An exposed isoleucine lies on a β-strand of the target, a CUB domain of human cubilin, with a valine beside it and polar residues around the pair. The starting design, a helical minibinder of 86 residues, covers this patch with its second and third helices.

Target sequence: CGGIFQAPSGEIHSPNYPSPYRSNTDCSWVIRVDRNHRVLLNFTDFDLEPQDSCIMAYDGLSSTMSRLARTCGREQLANPIVSSGNSLFLRFQSGPSRQNRGFRAQFRQA

Starting binder: AIIIAIITYSYIIYRYYYYYRIGYLSPELLAELFFEAQEAYETLRETIRRETGDRRLIRALDRTYRRIRREIQRRFREAMRRERAA

A model of the two together, with the target as the first chain:
């Protein structure tokens, strides 16, 4: 799960979506769009196990960059998430608990 | 123009194998090499098409690029897993 994506638009989702994701999963996505554009990431479905599964978004190529958003379970996610440059890093971590449907998100350049 | 495009693409591929050989491939470096390689590949492919029209050369480039792209993706996922475990 996860990977490196370079395209003007696309879709990412949790593993097995719309079927439940597995416990103890850790997936990372690096998204890049054309220069002089931003990454706009819009979650179209979001169903994570509260306090056990989290999505984190960072403004750049890795988790060492500024964090744009973090949500675990039912917390309201800022939507859409917009990067300052042409790259966005997304990480999904699930814990040992029961698994939910996960998430589906679409990115596009803006 | 074709010579410059060849050198540019080849240098990126060389850097990938060099860092792989010495064990210095971070997830960030892998992502950056992936992006640089894609851009250089697209430029080289178009230059070959326009200046030579050599379809055999384009097909060979496409095959080798696809293999390298898959390899970088696999290593990125592996590197991310190792960071979690550590």

Every structure and binding outcome here is predicted, and none is measured. Substitutions are always in the binder.

## Mutant 1

Q: Binder E28 hydrogen-bonds to target S62, and I72 grazes target I4. What follows from E to N at position 28 and I to H at position 72?

A: Predicted affinity decreases, and the starting design stays. No reliable binding mode emerges, so the cause is uncertain, though the shorter asparagine may not reach S62.

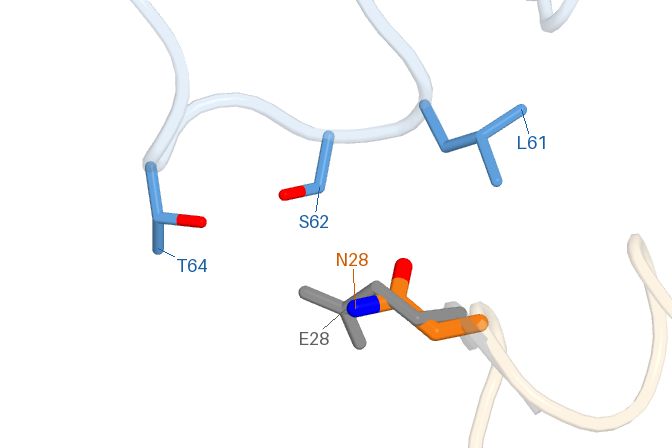
E to N at position 28, with the old side chain gray, the new one orange, and target L61, S62 and T64 blue. In every panel, a dashed line is a polar contact in that particular model; the text counts only contacts that most of the models share.

## Mutant 2

Q: Binder F34, F35 and Q73 all touch target I4, with Q73 hydrogen-bonding to its backbone. How do F to L at position 34, F to I at position 35 and Q to E at position 73 fare?

A: The calculation disfavors them. The binder's placement is uncertain, but smaller side chains may cover I4 poorly, and glutamate brings charge beside a nonpolar patch.

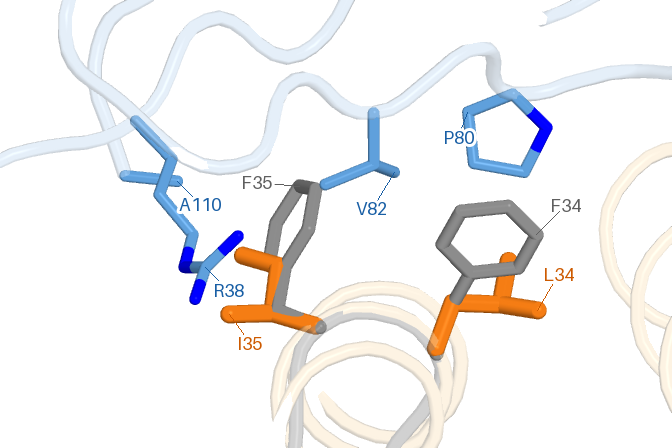
F to L at position 34 and F to I at position 35, with the old binder overlaid on the new pose, near target R38, P80 and V82.

## Mutant 3

Q: Binder F35 spans target I4, Q6, V30 and R32, while F76 covers target G3, I4 and V30. What about F to Y at position 35 with F to H at position 76?

A: The mutant scores below the starting design and has no dependable pose. Both rings become more polar, which may suit I4 and V30 less well.

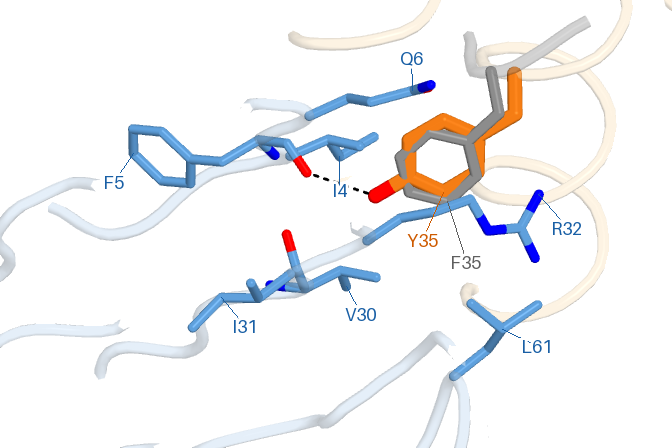
F to Y at position 35, with target I4, Q6, V30 and R32.

## Mutant 4

Q: Binder T8 makes no lasting contact, while Q73 and F76 meet target I4. What happens with T to I at position 8, Q to E at position 73 and F to Y at position 76?

A: The set is predicted to be deleterious. No trustworthy contacts explain why, although E73 recurs from mutant 2 and is a suspect.

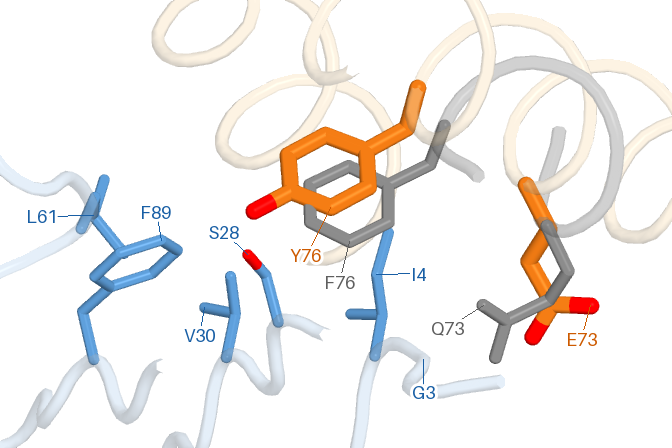
F to Y at position 76 and Q to E at position 73, with target G3, I4 and V30.

## Mutant 5

Q: Binder F34 and F76 rest against target I4, and M80 against target S28. What comes of F to W at position 34, F to Q at position 76 and M to N at position 80?

A: Predicted affinity decreases. The binder cannot be placed with confidence, and losing the ring at position 76 is one plausible cause.

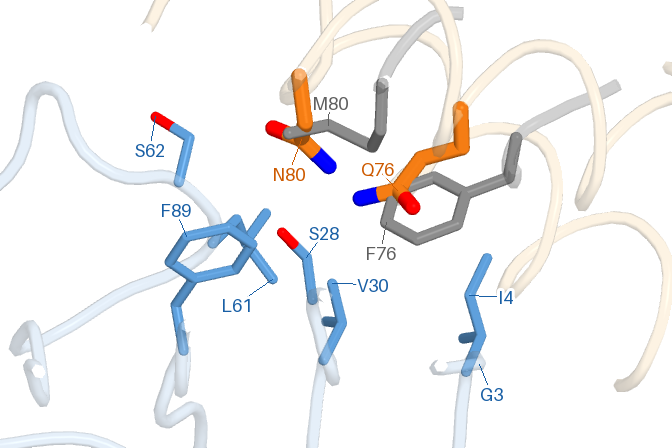
F to Q at position 76 and M to N at position 80, with target I4, S28 and V30.

## Mutant 6

Q: Binder A31 touches target V30, I68 has no stable contact, and Q73 bonds to the target's I4 backbone. How do A to V at position 31, I to V at position 68 and Q to H at position 73 compare?

A: They are predicted to be about neutral, so the starting design stays. V31 reaches target L61 as well as V30, and H73 keeps the backbone hydrogen bond. Contacts gained and lost elsewhere may balance out.

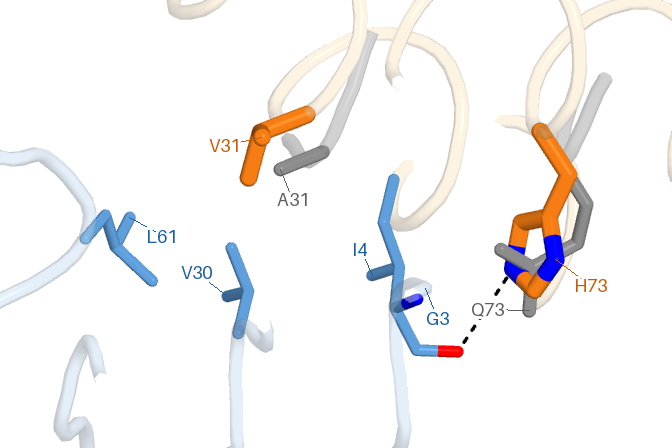
Q to H at position 73 and A to V at position 31, with target G3, I4, V30 and L61.

## Mutant 7

Q: Binder Q73 and R77 hydrogen-bond to the target backbone at I4 and G2, and R84 forms a salt bridge with target D26. What of Q to E at position 73, R to E at position 77 and R to Q at position 84?

A: This mutant scores below the starting design, without a convincing pose. Glutamate normally cannot donate hydrogen bonds, so it may be a poor partner for backbone carbonyls.

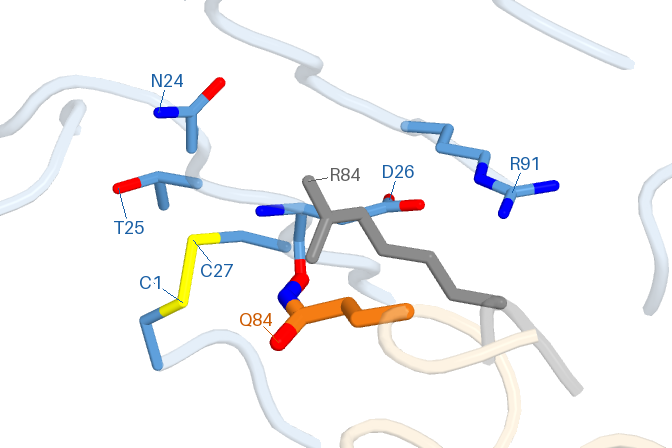
R to Q at position 84, with target N24, D26 and R91.

## Mutant 8

Q: Binder F35, Q73 and F76 surround target I4. What results from F to I at position 35, Q to F at position 73 and F to W at position 76?

A: Predicted affinity hardly changes, and nothing is carried forward. W76 adds target S28, but I35 loses target V30 and F73 gives up the backbone hydrogen bond, suggesting a trade-off.

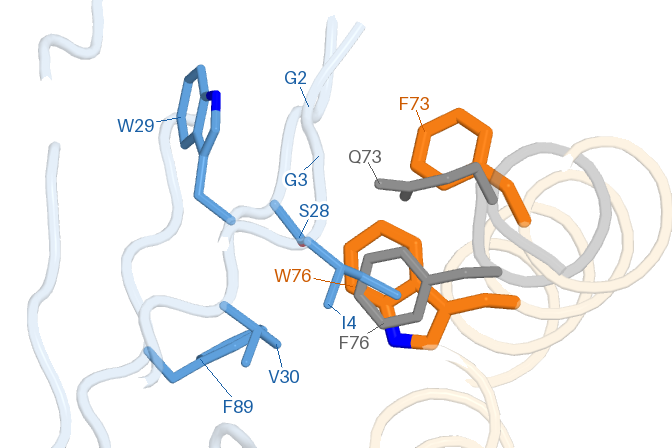
F to W at position 76 and Q to F at position 73, with target G2, G3, I4, S28 and V30.

## Mutant 9

Q: Binder F35 and F76 share target I4 and V30, and R77 bonds to target G2. What about F to Q at position 35, F to Y at position 76 and R to I at position 77?

A: The mutant scores about level with the starting design, which stays. It docks differently: Q35 has no lasting contact, Y76 hydrogen-bonds to target Q6, and I77 meets target V30 and L61. It therefore says little about the original arrangement.

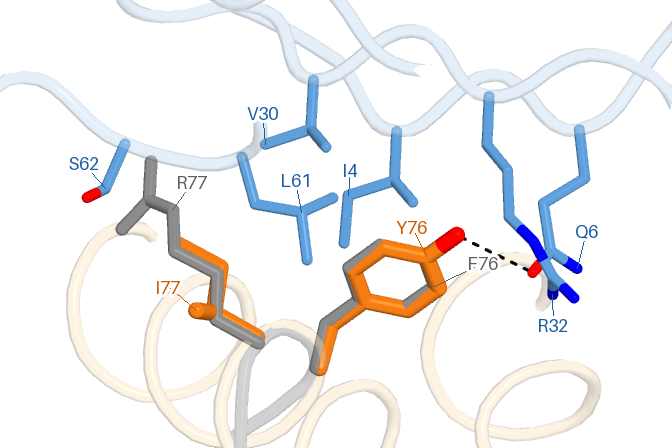
F to Y at position 76 and R to I at position 77, with the old binder overlaid on the new pose, near target Q6, V30 and L61.

## Mutant 10

Q: On helix 2, A31 touches target V30 and Q38 touches target Q6. What follows from A to V at position 31 and Q to S at position 38?

A: Predicted affinity increases, making this the best design so far. V31 fits against target I4, V30 and L61, while S38 loses steady contact. Fuller nonpolar packing is a likely reason, but V31 also appears in the neutral mutant 6, so it cannot take sole credit.

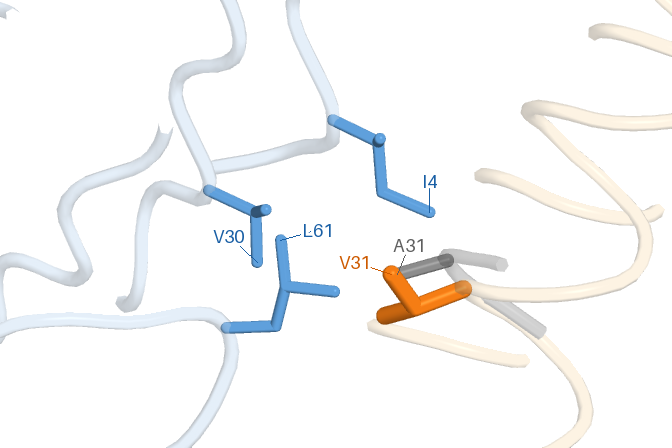
A to V at position 31, with target I4, V30 and L61.

## Mutant 11

Q: Binder E39 has no regular partner, while Q73 contacts target G3 and I4. How do E to D at position 39 and Q to N at position 73 fare?

A: The calculation slightly favors the pair, and both are kept. D39 forms a salt bridge with target R32, and N73 preserves the hydrogen bond to the I4 backbone. The new charge pair may explain the small gain.

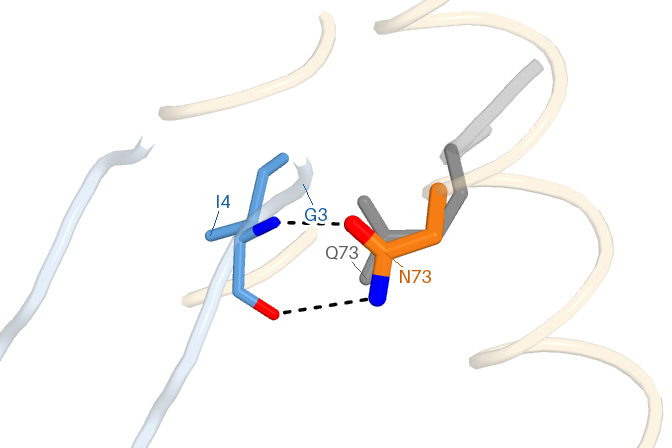
Q to N at position 73, with target G3 and I4.

## Mutant 12

Q: Binder I22 and T64 lack stable contacts, and F76 now covers target G3, I4, S28 and V30. What happens with I to R at position 22, T to H at position 64 and F to W at position 76?

A: The mutant scores slightly above the best design so far and replaces it. W76 extends to target F89, while R22 and H64 remain unengaged. The broader ring probably helps, though it is not tested alone.

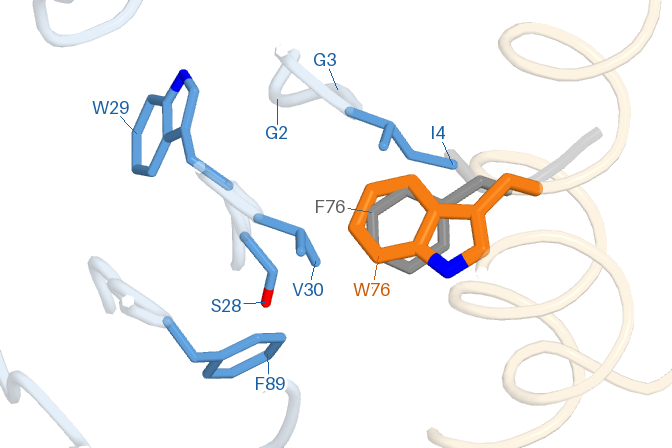
F to W at position 76, with target I4, S28, V30 and F89.

## Mutant 13

Q: Binder S26 sits unengaged in a loop, S38 brushes target Q6, and R84 pairs with target D26 near target R91. What comes of S to N at position 26, S to H at position 38 and R to Q at position 84?

A: The set is predicted to be beneficial and is carried forward. H38 lies against Q6, Q84 hydrogen-bonds to D26, and N26 stays unengaged. Added packing and less repulsion from R91 may both contribute. Q84 also occurs in the disfavored mutant 7, where the glutamates may outweigh it.

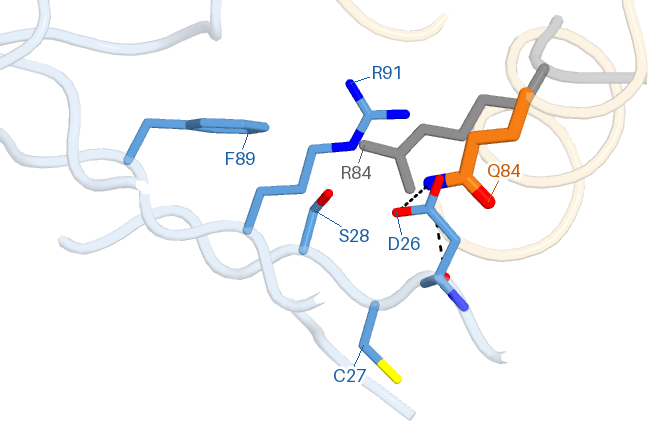
R to Q at position 84, with target D26, S28 and R91.

## Mutant 14

Q: Binder F35 covers target I4, Q6, V30 and R32, D39 pairs with R32, and Q84 bonds to target D26. What about F to I at position 35, D to E at position 39 and Q to R at position 84?

A: Predicted affinity decreases, so none is kept. I35 touches only target R32 and L61, E39 loses the salt bridge, and R84 regains its bridge to D26 but sits near the positive target R91. Each could contribute.

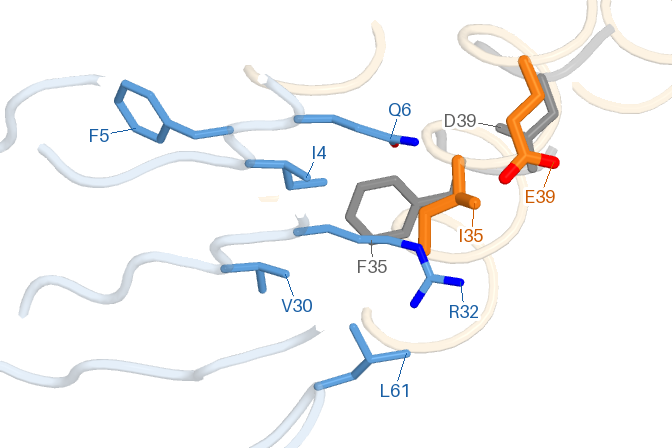
F to I at position 35 and D to E at position 39, with target I4, Q6, V30, R32 and L61.

## What the predictions favor

Mutant 13 is the overall best. It scores far above the starting design, and its interface is predicted with moderate confidence.

Final binder: AIIIAIITYSYIIYRYYYYYRRGYLNPELLVELFFEAHDAYETLRETIRRETGDRRLIRALDRHYRRIRREINRRWREAMRREQAA

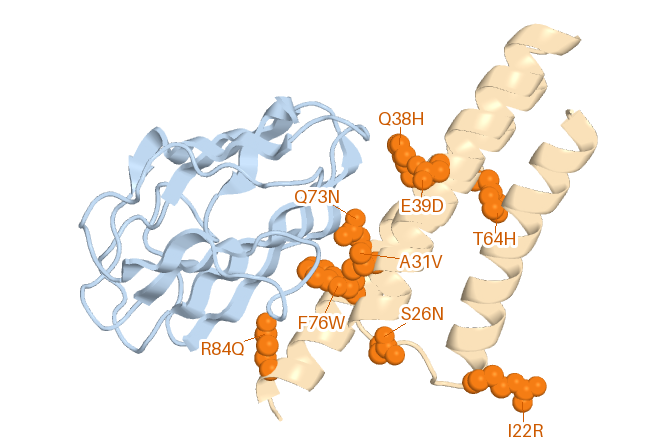
The final complex, with the target pale blue, the binder pale orange and side chains that differ from the start as orange spheres.

The predictions favor nonpolar cover over target I4 and V30: valine at binder position 31, phenylalanines at 34 and 35, and a large aromatic at 76, where tryptophan also reaches target F89. Around this core, they favor a neutral hydrogen-bonding side chain at 73 for the I4 backbone, histidine at 38 against target Q6, aspartate at 39 for target R32, and glutamine at 84 for target D26. Binder R77 remains against target C1 and G2.

Substitutions always come in groups here, so advice on single positions is inference. With that caution, the predictions argue against glutamate facing the target backbone at 73 or 77, smaller or more polar replacements for the core rings, and positive charge beside target R91.